Nanobody replacements at an acidic face of a Corynebacterium YbjN domain

This site poses a problem of mixed chemistry. The target, a YbjN domain-containing protein from Corynebacterium, presents strands in which hydrophobic side chains lie among charged ones, bordered by loops rich in aspartate and glutamate. A binder has to cover the nonpolar surface without stripping water from polar groups that it cannot pair. The binder here is a nanobody (VHH). All structures are models, and all effects on binding are computed from them rather than measured.

Target sequence: MPELNAVTYARVKDALASVDVELEDIDFPDVGHARLNNIDTFIAVLDNQSVIVRAEYPLESLEGPWFAACNHFNARLHGVKAVVATSGDTHGLRTESEFPVSAYMSDAQLQESLEIRIDLVLAGMKALQDLGKK

Starting nanobody: EVQLVESGGGVVQPGGSLRLSCAASGSFFRVSNMAWYRQAPGKQRELVALITPLGSTRSADSVKGRFTISRVNAKDTVYLQMNSLRPEDTALYYCYMEHEVFGRTAVYWGQGTLVTVSS

Folding the sequences together gives this model.
Amino acid sequence: MPELNAVTYARVKDALASVDVELEDIDFPDVGHARLNNIDTFIAVLDNQSVIVRAEYPLESLEGPWFAACNHFNARLHGVKAVVATSGDTHGLRTESEFPVSAYMSDAQLQESLEIRIDLVLAGMKALQDLGKK
Amino acid sequence: EVQLVESGGGVVQPGGSLRLSCAASGSFFRVSNMAWYRQAPGKQRELVALITPLGSTRSADSVKGRFTISRVNAKDTVYLQMNSLRPEDTALYYCYMEHEVFGRTAVYWGQGTLVTVSS
């Protein structure tokens, strides 16, 4: 039977490396970045709680259809959320998916969970962009 | 690993022009604020100009009308066009990148490129 172990940032990096995804560290711990399908994607390991996968896409302004597009997205899809976010003068779309890790995971469970969440946020970001352009 | 590499510094006469470049490798440049800071000998490092991911800018009062920050996201590169240079613009110019993610700010600095304005 596969052994269940604590999910660490190092294990997340190893799981992604095994499928040719190089997660690059940023200047604070337990968060990494990769550009996947030309979408900037961040992955965080929250201490003993969860792993968060987030895709980001800059917006020129808060004007336009993006709040409505995010609401439509959230009303239809499960396991992923979409938001319009602001940090200072910067605006962006985020798609985000999170999974709990407090019960530990095998290597196979961790890899499957990461792949599912990455697929969700990337496909979600593409769908959101398409909705907002209509 | 994120690296910021500046170029374009040099020696120029007052009234002259220079263009600084900063290339960001292994980075999330496209979602980041980019900036130029400068530090003259014995002085504090000060903001020169900042540009947001989609092109909104701010500049220090001392350089308004003379310096223009710009970016080309397809090249992961930010520029500083410096016109009407003055001796007081002499400094080490640093590229800066920041992005807020998961409630914290990732911050990166280049090594700097020297600009000397002298007759």

Numbering runs sequentially along each chain and follows no antibody scheme. At the outset, the binder's CDR1 lies against target I26, H33, R35, N38, D40, F42 and P58. CDR2 meets the target loop from P58 to E60, along with D89 and T90. CDR3 stretches from target D27 and F28 across the strands to S87. Each mutant is compared with the working design, meaning the best sequence so far, which is initially the starting nanobody.

Mutant 1. With T52K in CDR2, the binder is predicted to bind the target more tightly. The threonine only rests against target D89, whereas the lysine forms a salt bridge with that aspartate and donates a hydrogen bond to its backbone. Binder V31 loses contact with target P58, but the pairing of a long, positive side chain with an acidic loop probably outweighs this. T52K enters the working design.

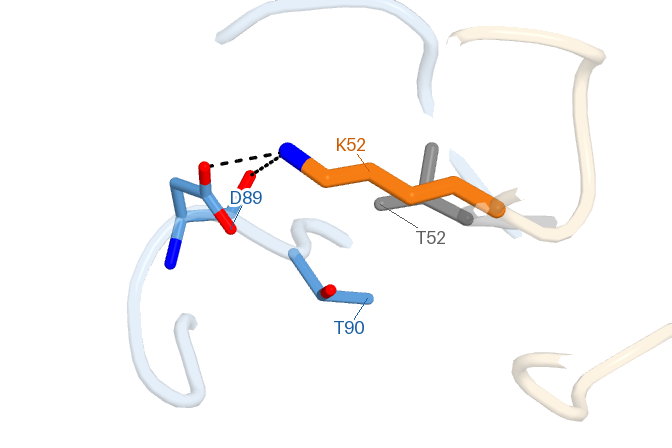
T52K beside target D89 and T90, with the old side chain in gray, the new one in orange and the target's residues in blue. Only one of the repeated predictions is pictured each time, with dashes for its possible hydrogen bonds; the text follows the consensus of the predictions, so the two can differ.

Mutant 2. Assuming the binder acquires R104K in CDR3, the modelled complex is about as stable as before. The arginine lies against target F28 and hydrogen-bonds to the backbone of target P29. Lysine keeps the F28 contact and gives up the hydrogen bond, which suggests that this bond matters little as long as a long, positive side chain remains. The working design retains R104.

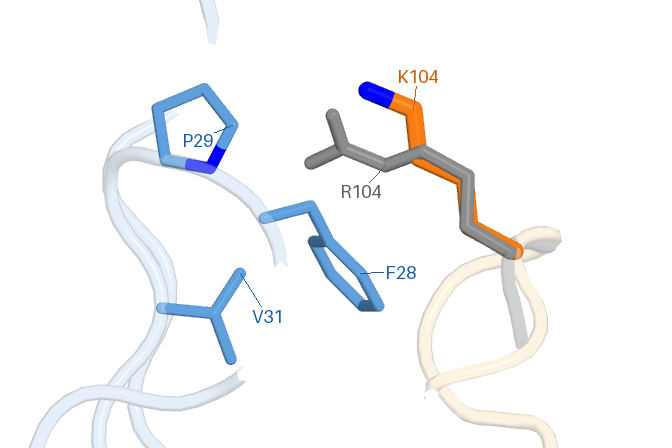
R104K with target F28, P29 and V31.

Mutant 3. Here is what F28Y in CDR1 does to the binder: it lowers predicted affinity. Both rings sit against target I26, H33 and F42. Elsewhere, binder R30 gains a hydrogen bond to the backbone of target N38 and binder V31 regains target P58, so the contacts alone do not explain the decline. One possibility is that the added hydroxyl, which finds no hydrogen-bond partner on the target, is costly to bring into a largely nonpolar patch. The binder keeps F28.

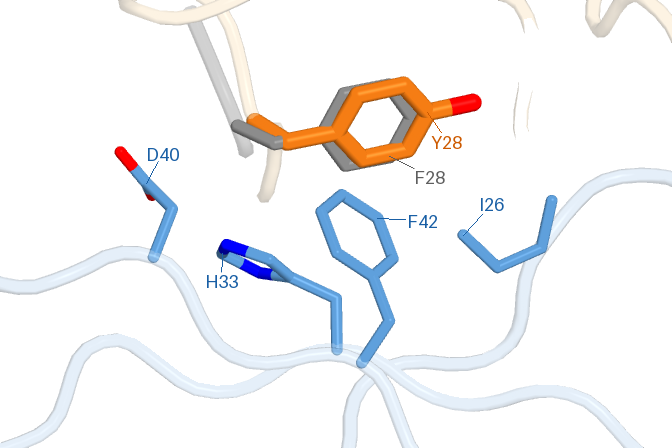
F28Y with target I26, H33, D40 and F42.

Mutant 4. In computed binding, the R104E mutant is impaired. Glutamate still touches target F28 but lacks arginine's hydrogen bond to the P29 backbone. Binder V107 also loses its backbone hydrogen bond to target D27, while binder V31 picks up target P58. Lysine gives up the P29 bond without penalty, so the likelier causes are the reversed charge near an acidic loop and the lost backbone link to D27. The replacement is dropped.

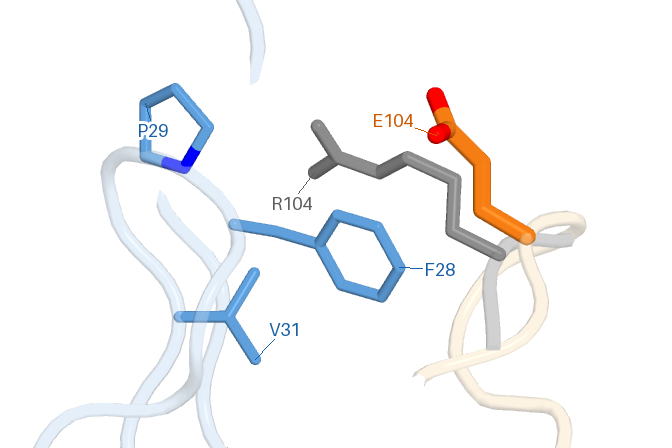
R104E with target F28, P29 and V31.

Mutant 5. R104Y in the binder is expected to lower affinity for the target. The tyrosine ring touches target V31 as well as F28, but makes no bond to P29. Around it, binder V101 leaves target F28, and binder V107 again loses its backbone hydrogen bond to target D27. Taken together, the mutants at 104 suggest that a flexible, positive side chain helps CDR3 sit properly along this loop, and that extra ring contact is no substitute. R104 stays.

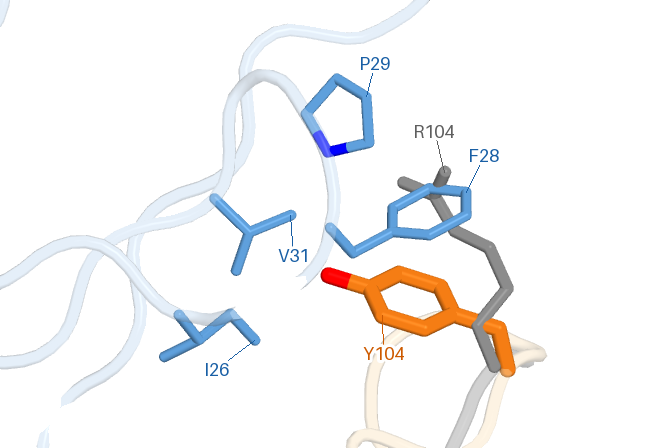
R104Y with target I26, F28, P29 and V31.

Mutant 6. As for H99W in CDR3, the binder is predicted to bind far more loosely. The histidine lies against target F42 and hydrogen-bonds to target E56, serving a nonpolar and a charged neighbor with one small ring. The tryptophan mutant cannot be placed reliably on the target, so it has no contacts to compare. The indole may simply be too large for this space. The working design keeps H99.

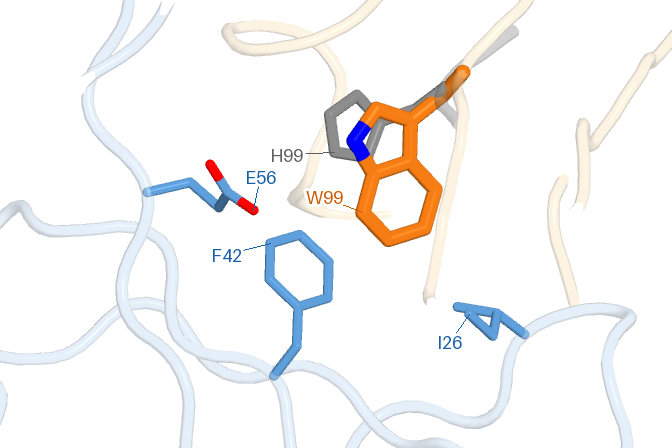
H99W with target I26, F42 and E56.

Mutant 7. If the binder acquires H99N, the complex is predicted to be much less stable. Asparagine holds no lasting contact with the target, so both the ring contact with F42 and the hydrogen bond to E56 disappear. Binder P53 also leaves target P58, although binder R30 gains a hydrogen bond to the target N38 backbone. An amide can mimic some of histidine's hydrogen bonding, but here it appears to lack the necessary reach and ring surface. Avoiding bulk is therefore not enough, and H99 remains.

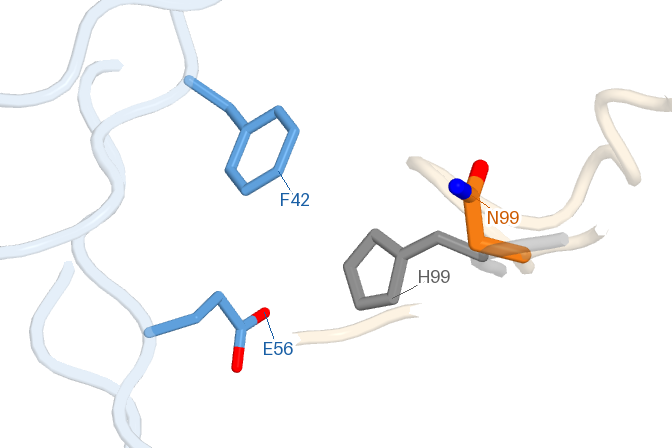
H99N with target F42 and E56.

Mutant 8. The effect of F102D in CDR3 is a large drop in predicted affinity. The phenylalanine nestles among target V31, F42, A44, I52 and R54, in a mostly hydrophobic pocket. With aspartate, modelling yields no dependable arrangement of the complex. A short carboxylate would leave much of the pocket empty and be costly to remove from water, and the nearby R54 seems unable to make up for that. The replacement is set aside.

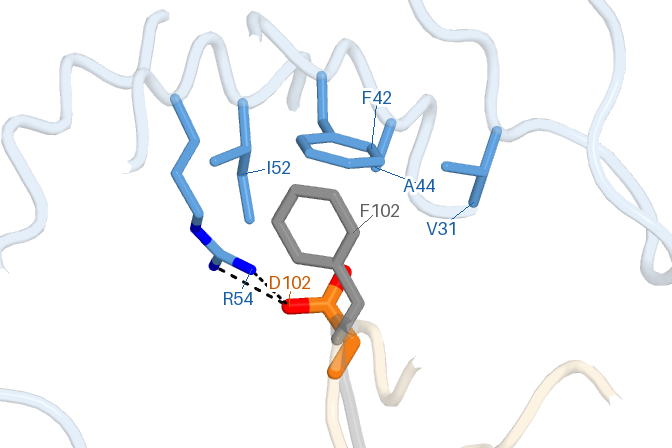
F102D with target V31, F42, A44, I52 and R54.

Mutant 9. Binding-wise, the H99Y mutant is predicted to be severely impaired. Tyrosine offers a ring and a hydrogen-bond donor, the features histidine uses against target F42 and E56, yet no trustworthy bound structure emerges. Its donor sits farther from the backbone, on a larger ring. Since tryptophan, asparagine and tyrosine all fare badly, the position probably depends on histidine's particular size and donor geometry. H99 is retained.

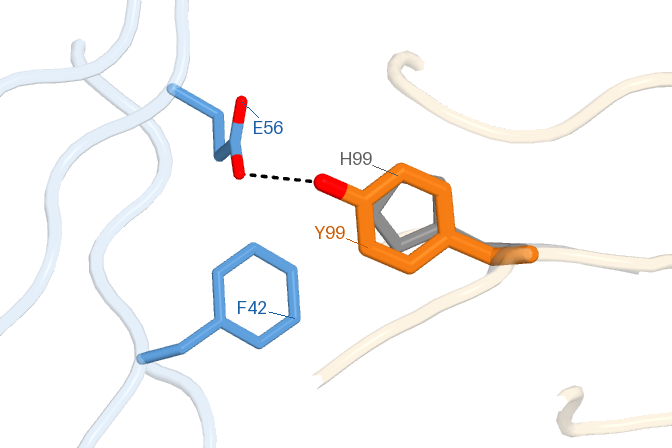
H99Y with target F42 and E56.

Mutant 10. G26H in CDR1 is expected to raise affinity for the target. Glycine only grazes target E24, while histidine lays a side chain against it. The neighboring binder S27 also makes a backbone hydrogen bond to target R35, a bond seen in the starting model too. The gain may come from covering more of the target's edge with a polar ring suited to an acidic neighbor, and from settling CDR1, though no salt bridge with E24 appears. G26H joins T52K in the working design.

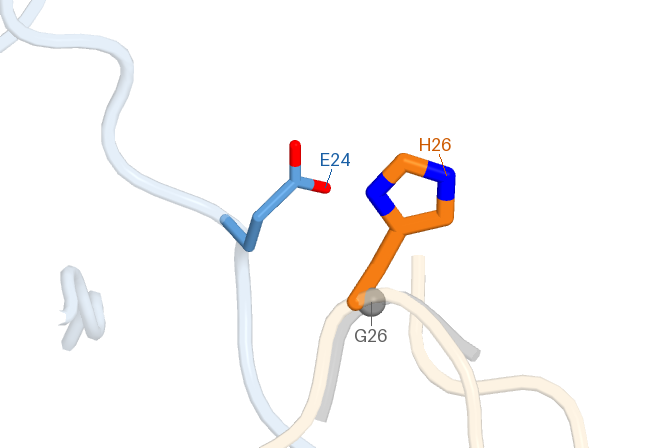
G26H with target E24.

Mutant 11. Regarding F102Y, the binder is predicted to bind more loosely. Tyrosine keeps the phenylalanine's contacts with target V31, F42, A44, I52 and R54, and adds hydrogen bonds to the backbones of target F42 and I52. The contacts thus look richer and do not account for the result. Burying the hydroxyl may cost more than those bonds repay, or the longer side chain may crowd the pocket. The penalty is smaller than with aspartate, consistent with a pocket that prefers a nonpolar ring. F102 stays.

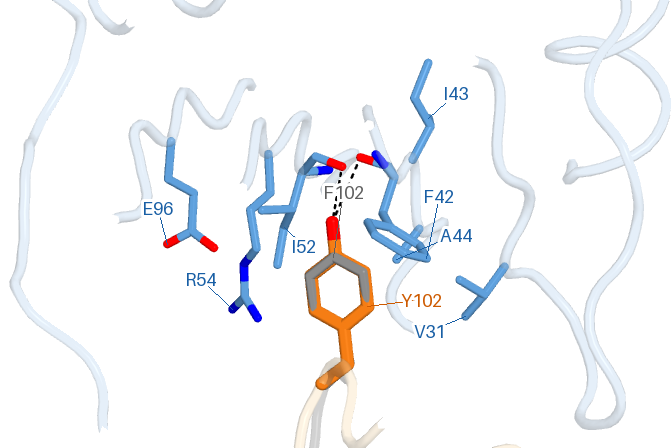
F102Y with target V31, F42, I43, A44, I52, R54 and E96.

Mutant 12. Should the binder acquire S27A in CDR1, the modelled complex is less stable. Serine makes a backbone hydrogen bond to target R35, whereas alanine loses it and merely brushes target H33. Alanine has the same backbone groups, so the effect is presumably indirect: the serine hydroxyl may help hold CDR1 in a shape that presents its backbone to R35. The working design keeps S27.

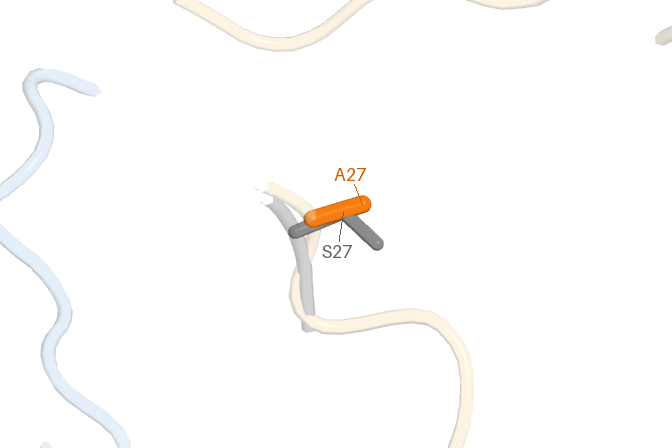
S27A, with no target residue close enough to be drawn.

Mutant 13. What V31N in CDR1 does to the binder is lower its predicted affinity. The valine sits against target D40 and F42. Asparagine hydrogen-bonds to D40 and touches target E56 but leaves F42, and binder P53 loses target P58. The new hydrogen bond apparently does not repay the loss of nonpolar contact, perhaps because water already satisfies the aspartate well. The binder keeps V31.

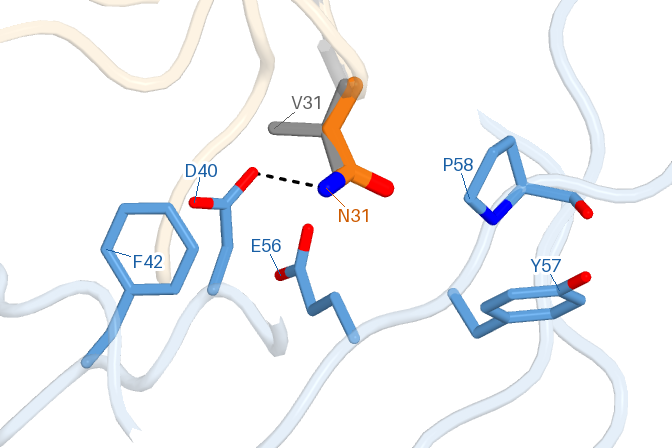
V31N with target D40, F42, E56, Y57 and P58.

Mutant 14. In modelled binding, the F28Y mutant of the working design that now includes H26 is impaired. Tyrosine again meets target I26, H33 and F42, just as phenylalanine does, and this time nothing shifts elsewhere. The contacts still offer no explanation, but the same outcome in both backgrounds supports the idea that the hydroxyl itself is unwelcome. Binder F28 remains.

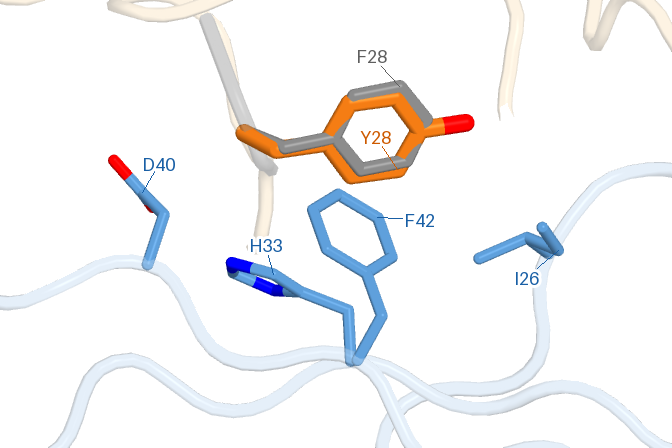
F28Y with target I26, H33, D40 and F42.

Mutant 15. Y108E in CDR3 is expected to leave affinity for the target about intact. The tyrosine lies against target I26 and D27 and hydrogen-bonds to the D27 backbone, while glutamate makes no persistent contact. Binder K52 also loses its hydrogen bond to the target D89 backbone and binder P53 leaves target T90, although binder V31 regains target P58. These losses would suggest a penalty, so the contacts do not explain the tie. Position 108 may be peripheral enough for glutamate to turn toward water. Y108 is kept.

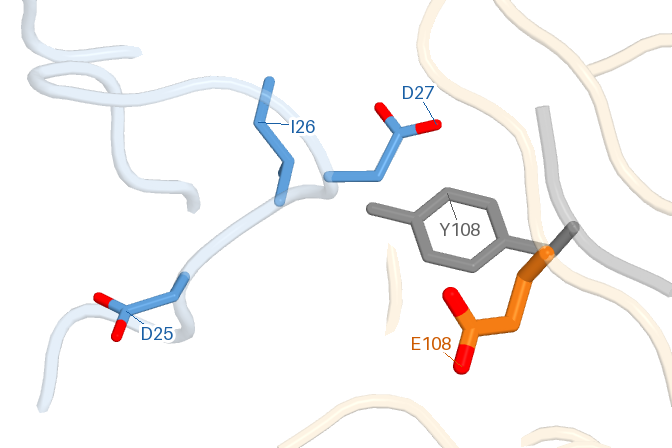
Y108E with target D25, I26 and D27.

The best design overall is mutant 10, which carries T52K and G26H. It is predicted to bind far better than the starting nanobody, and its interface is modelled with confidence.

Final nanobody: EVQLVESGGGVVQPGGSLRLSCAASHSFFRVSNMAWYRQAPGKQRELVALIKPLGSTRSADSVKGRFTISRVNAKDTVYLQMNSLRPEDTALYYCYMEHEVFGRTAVYWGQGTLVTVSS

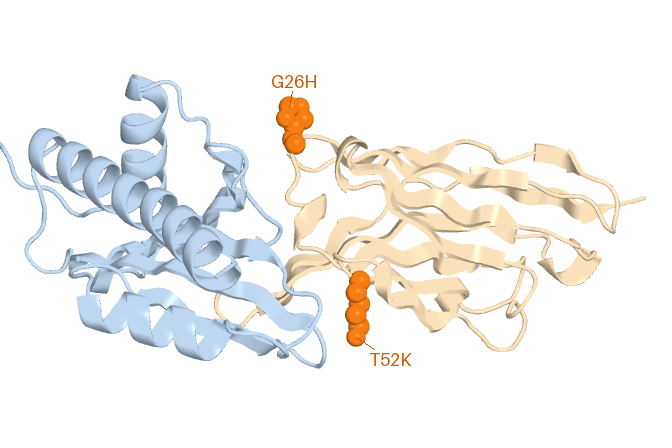
The whole final complex, with the target in pale blue, the binder in pale orange and the side chains that differ from the start as orange spheres.

The predictions favor a binder that keeps a closely fitted core around target F42. Binder F102 fills the neighboring pocket, and binder H99 spans target F42 and E56; the largest predicted losses come at these positions. Binder F28 likewise does better as an unsubstituted ring, and binder V31 as a small nonpolar side chain. Around that core, the predictions favor side chains suited to the acidic rim: lysine at binder 52 for target D89, histidine at binder 26 against target E24, and arginine or lysine at binder 104 beside target F28. Serine at binder 27 appears to support the backbone link to target R35, while binder 108 tolerates glutamate as well as tyrosine.

On the binder, the predictions argue against adding a hydroxyl at 28 or 102, placing a carboxylate at 102, putting glutamate or tyrosine at 104, and exchanging H99 for a larger ring or an amide. They also caution against treating a new hydrogen bond as a gain in itself, since at 31 and 102 it comes with weaker predicted binding.